Engineer: What is the target?

Analyst: A DUF697 domain-containing protein from Bacillota, possibly just one domain of it. The site is mostly helical and rich in alanine and valine, with some loop residues and several lysines.

Engineer: The target sequence is: MIPKTMAELDQVRESCKFMVNKRATASAAAAVVPLPGVDLGADVTIMMELLPAINRRFGLSPEEIDQLDGEIKAKILVIISSLGSKLVGKFITKELVVAMLKKIGVRVAVKQVSKFIPFVGQAVSAGISFGAMKYLGNSHIDECYEVCKRVIEMQQSA

The starting binder, an 84-residue minibinder, is: PSEEDKEKLRKSVKEFKKLHKKAVNTDMDHDEFFERFSKLMAKLQKDPKLLKMFQNFMIKMGVDKFMENVENDNDADSEEIINQ

A model of the two together, with the target as the first chain:
Amino acid sequence: MIPKTMAELDQVRESCKFMVNKRATASAAAAVVPLPGVDLGADVTIMMELLPAINRRFGLSPEEIDQLDGEIKAKILVIISSLGSKLVGKFITKELVVAMLKKIGVRVAVKQVSKFIPFVGQAVSAGISFGAMKYLGNSHIDECYEVCKRVIEMQQSA
Amino acid sequence: PSEEDKEKLRKSVKEFKKLHKKAVNTDMDHDEFFERFSKLMAKLQKDPKLLKMFQNFMIKMGVDKFMENVENDNDADSEEIINQ
């Protein structure tokens, strides 16, 4: 259910930020262990759980939006479109997450190489995983927050 | 493993817990995390015996339990594994 007050909305954002921090940090901790399959696949699996969970915490899952009254639903879809969001209110596909993580991971990797830090792959992998997950998760939180804020403002003006 | 080796491992575990606790509880930038993580890994890589001990520690502890212990400031599980 969409938060009804700015106080509730702020609490949801804090909860989601903590969840993103925890998952990104756990992924980096896992990179220390030399196990087969420590790669993009693990990050994709985590984000396939995390991004829909963020939608649900803001009350912006596709199911929740689909059940709204037609007038409110239309306004929310316009807000989502105006933000250019690919994730808010949507069924999140593996293909989209892979594409987003690859793009973000390249930017993080280029940044790390330019700093020149001589490493084993585990340290590089951990840094890329942490950065990509934080960026994607926080960007999604910011979009959900903005949608909910505009919904609260509409309801206060009505 | 000698008592000296166990103490080195204990110090490394404490340093990793401290970094991860800060990363979970604050809005740590990815550049800051990467720099701190890289410094800790570089210390371990200079001591291959310690690196192997640390990796075995993380395998025995498990990432989920490590993160739980970080969140709860719990050292009991770590001490049990280190003293094996």

How firm are the answers?

Analyst: All structures and binding effects here are computed, and only experiments could confirm them.

Engineer: Each replacement is in the binder and is made on the running best, initially the starting design. I claim Q to N at position 55 makes a better binder. Agree or disagree?

Analyst: Disagree; it is predicted to bind worse. In helix 3, Q55 hydrogen-bonds to the backbone of target V32 and packs on P34. Asparagine keeps the P34 contact but bonds to target Q122 instead. Being a carbon shorter, it probably cannot reach that backbone.

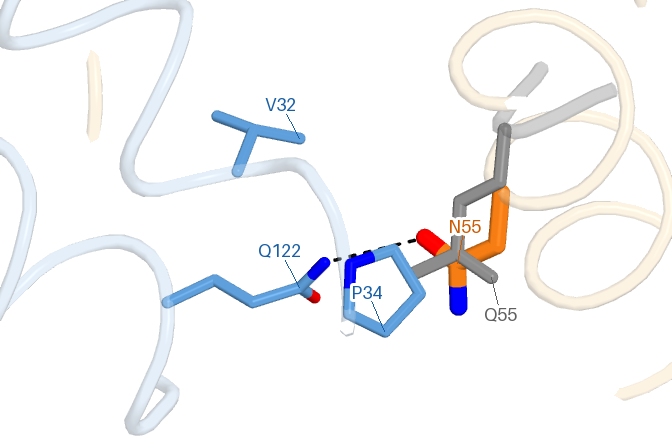
Q to N at position 55 near target V32, P34 and Q122, with the old side chain gray, the new one orange and target residues blue. Only one of the repeated predictions is pictured each time, with dashes for its possible hydrogen bonds; the discussion ignores those that don't recur across predictions.

Engineer: Can I order S to T at position 38 with E to G at position 71 without losing binding?

Analyst: Yes, predicted binding holds about steady. In helix 2, threonine's extra methyl packs on target F119 and A123, which serine only grazes. In helix 4, glycine gives up E71's salt bridge to target K22, and binder F16 also loses target V32. Gains and losses may cancel. The starting design stays.

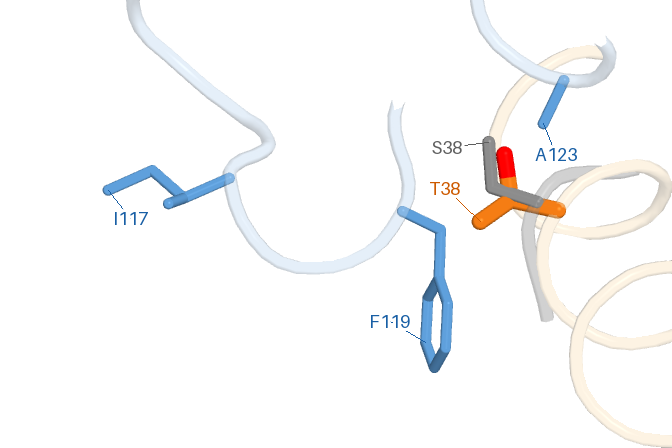
S to T at position 38, with target I117, F119 and A123.

Engineer: Does M to N at position 41 with V to G at position 63 impair binding?

Analyst: Yes, severely in the prediction, which finds no reliable bound arrangement. M41 in helix 2 rests on target A123, and V63 in helix 4 covers target A26, A29 and A30. Both replacements remove hydrophobic packing, and glycine can weaken a helix, so either could be responsible.

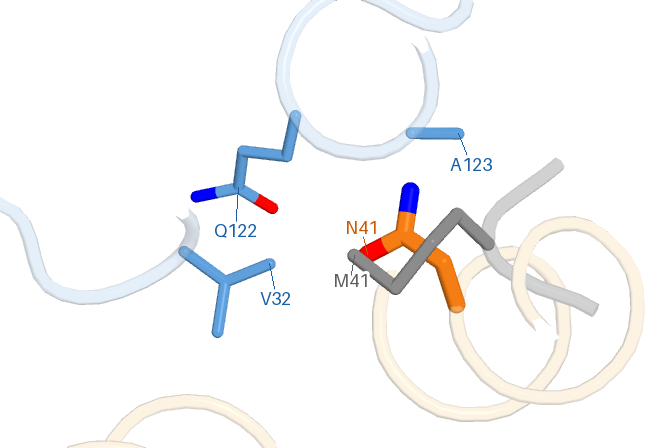
M to N at position 41, with target V32, Q122 and A123.

Engineer: Is M to Q at position 28 better, worse or the same as the running best?

Analyst: Worse, as modelled. This loop methionine only brushes target F130 and K134, while the glutamine variant makes a backbone hydrogen bond to K134. The contacts don't explain the decline.

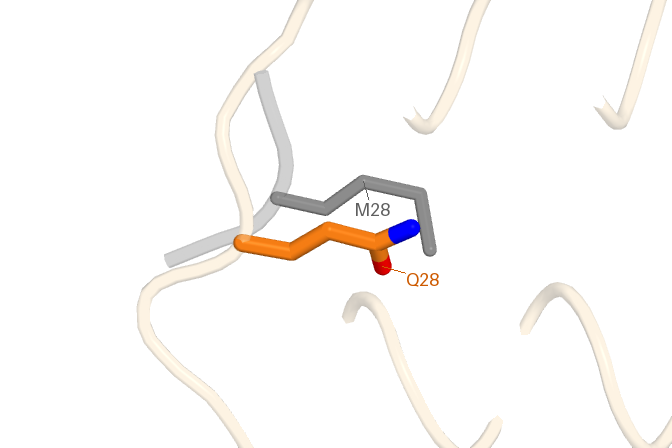
M to Q at position 28, with no target residue close enough to draw.

Engineer: Tell me whether A to Q at position 23 with Q to R at position 55 gains or loses affinity.

Analyst: It loses much of its predicted affinity, and its placement becomes uncertain. A23 in helix 1 sits against target T25 and F130, where glutamine may not fit. Arginine may disrupt Q55's bond to the target's V32 backbone. The effects can't be separated.

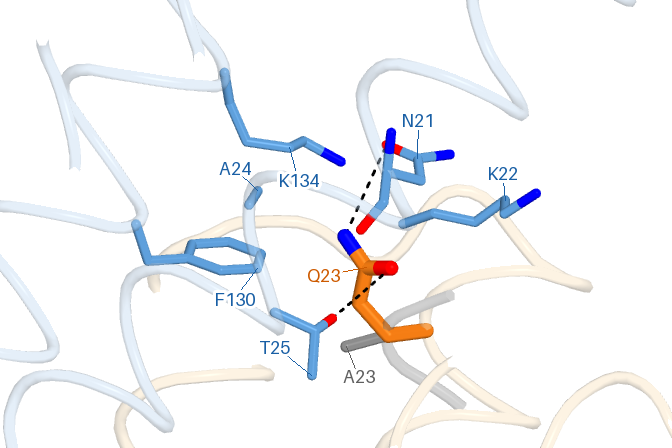
A to Q at position 23, with target residues including T25 and F130.

Engineer: Would M to V at position 41 with M to Y at position 67 make the binder better?

Analyst: Probably not; the prediction is far worse, with no dependable complex. Valine may fall short of target A123. M67 in helix 4 lies on target T25 and A26, where a rigid ring could clash.

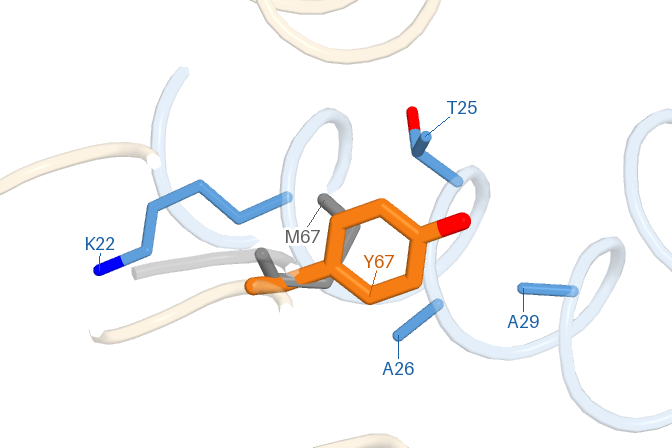
M to Y at position 67, with target K22, T25, A26 and A29.

Engineer: I claim M to F at position 67, alone, beats the running best. Agree?

Analyst: Disagree; it is predicted to bind far worse, again without settling on the target. This isolates position 67. Phenylalanine is hydrophobic too, so shape is the likely problem against target T25 and A26. That could also explain the tyrosine design.

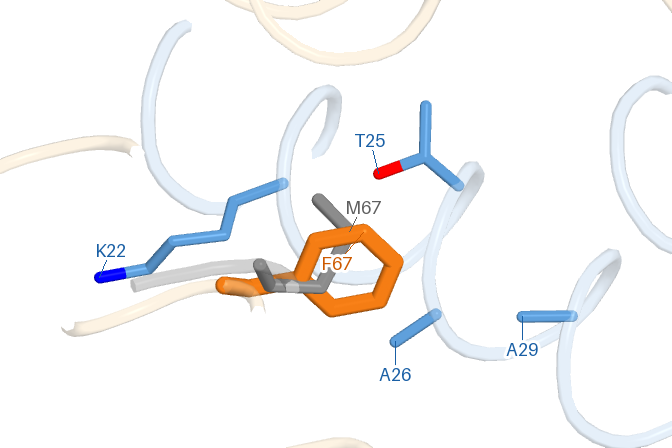
M to F at position 67, with target K22, T25, A26 and A29.

Engineer: Can I safely order M to V at position 41 with V to L at position 63?

Analyst: No, expected binding drops sharply, and no convincing complex forms. Leucine may be too long where V63 meets target A26, A29 and A30. But valine at 41 could alter the packing on target A123, and neither replacement appears alone.

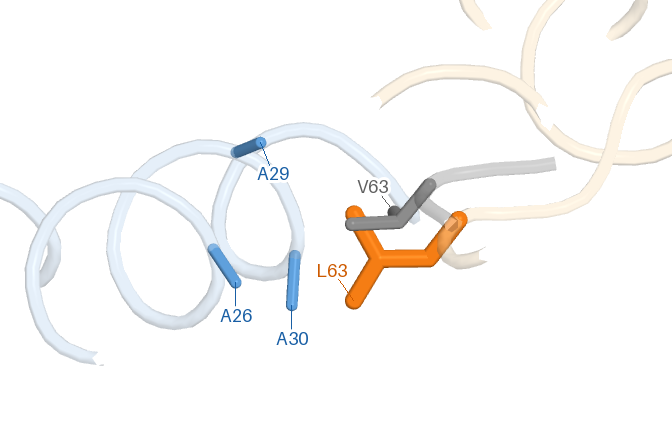
V to L at position 63, with target A26, A29 and A30.

Engineer: Does H to I at position 20 impair binding?

Analyst: No, it improves predicted binding and becomes the running best. H20 in helix 1 packs on target T25 and A29. Isoleucine keeps only T25, while binder M41 picks up target V120. Plausibly, a nonpolar side chain is easier to bury here than histidine's polar ring.

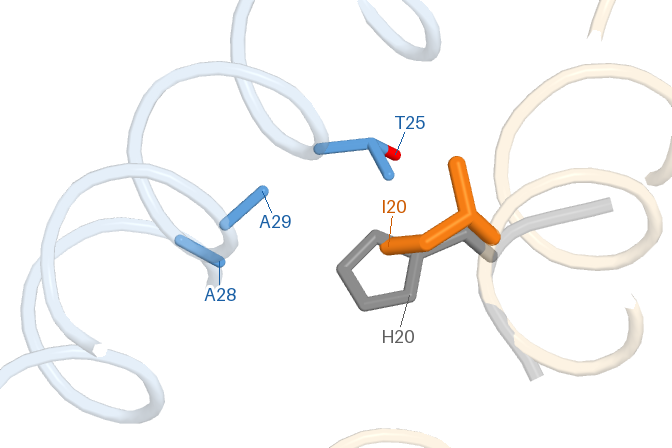
H to I at position 20, with target T25, A28 and A29.

Engineer: Is H to Q at position 30 with F to M at position 34 better, worse or the same?

Analyst: Better, by prediction, and both carry forward alongside I20. In helix 2, Q30 keeps histidine's hydrogen bond to the target's G127 backbone and its packing on G127 and G131, and adds Q112. F34 meets target Q112 and F119, whereas M34 meets Q112, F116, A123 and V124. These flexible side chains may fit the surface more closely, although binder M41 loses contacts. Neither earns the credit alone.

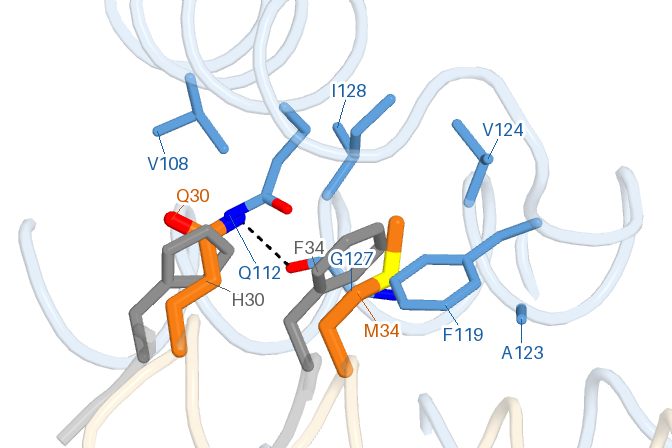
H to Q at position 30 and F to M at position 34, with target residues including Q112, A123, V124 and G127.

Engineer: Tell me whether F to Q at position 16 with D to G at position 31 gains or loses affinity.

Analyst: It loses predicted affinity heavily. F16 in helix 1 covers target A29 and V32, while glutamine hardly reaches A29. Glycine removes D31's salt bridge to target K115 and may loosen helix 2. Either loss could matter.

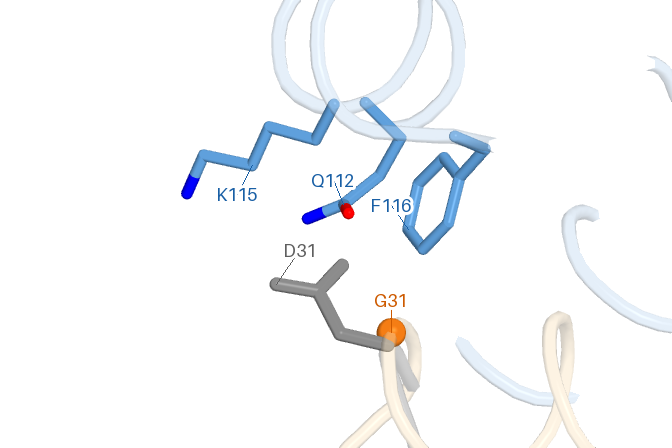
D to G at position 31, with target Q112, K115 and F116.

Engineer: Would F to G at position 33 make the binder better?

Analyst: Probably not; it looks far worse in the model. F33 in helix 2 packs on target A28 and F130, and glycine leaves almost no contact. Binder F37 takes up those residues but lets go of target V32 and A123, suggesting that F33's ring also organizes its neighbours.

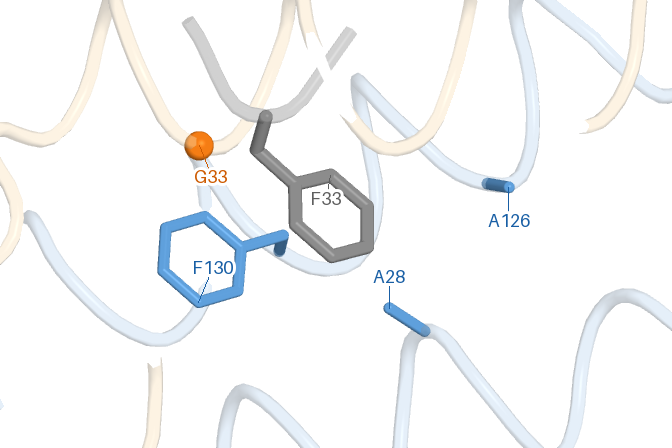
F to G at position 33, with target A28, A126 and F130.

Engineer: I claim A to L at position 23 with M to I at position 67 binds better. Agree?

Analyst: Disagree; it is predicted to bind far worse, with no trustworthy placement. Leucine may crowd target T25 and F130, as suspected for glutamine there. Isoleucine also changes the shape facing target T25 and A26, so this design alone can't assign the cause.

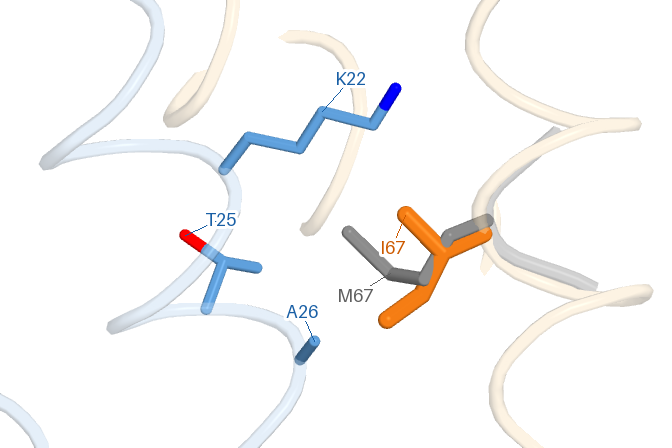
M to I at position 67, laid onto the earlier design's pose, with target K22, T25 and A26.

Engineer: Can I order D to N at position 29 without losing binding?

Analyst: Yes, computed binding is about unchanged. Both loop residues merely skim target F130, so the charge seems to matter little. The running best keeps D29.

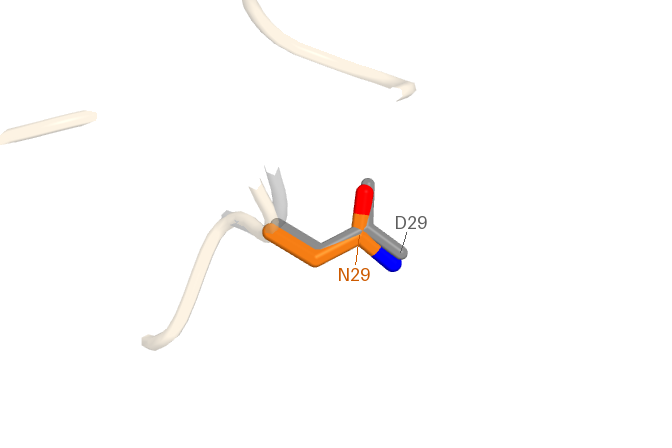
D to N at position 29, with no target residue close enough to draw.

Engineer: Does D to S at position 29 with M to I at position 67 impair binding?

Analyst: No, predicted binding improves, and both are kept. S29 still only skims target F130. I67 retains the packing on target T25 and A26, and binder E71 gains target F18. Credit can't be divided, but isoleucine evidently can fit, which points to L23 as the earlier problem.

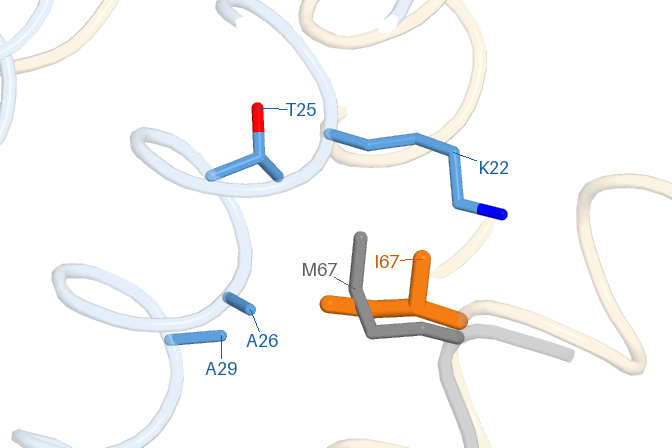
M to I at position 67, with target K22, T25, A26 and A29.

Engineer: Which design is best overall?

Analyst: That last one, predicted to bind far better than the start, with a confidently modelled interface. It carries I20, S29, Q30, M34 and I67: PSEEDKEKLRKSVKEFKKLIKKAVNTDMSQDEFMERFSKLMAKLQKDPKLLKMFQNFMIKMGVDKFIENVENDNDADSEEIINQ

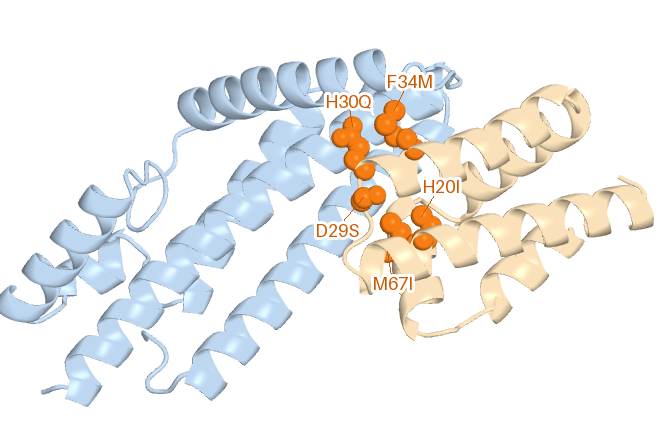
The final complex, with the target pale blue, the binder pale orange and the changed side chains as orange spheres.

Engineer: So what does this target want from a binder?

Analyst: The predictions favor closely fitted nonpolar side chains over the target's stretch from T25 to V32: binder F16, I20, a small A23, V63 and I67. On the other side, they favor an aromatic F33 against target A28 and F130, with F37 beside it and the flexible Q30 and M34 pair along the helix bearing target G127. They also favor keeping Q55, which reaches the target's V32 backbone. Binder D27, D31, E68 and E71 pair with target lysines, though their individual value is unproven.

Single replacements argue against an aromatic ring at 67, glycine at 33, asparagine at 55 and glutamine at 28. Paired ones suggest, less firmly, avoiding larger residues at 23 and changes to F16, D31, M41 or V63.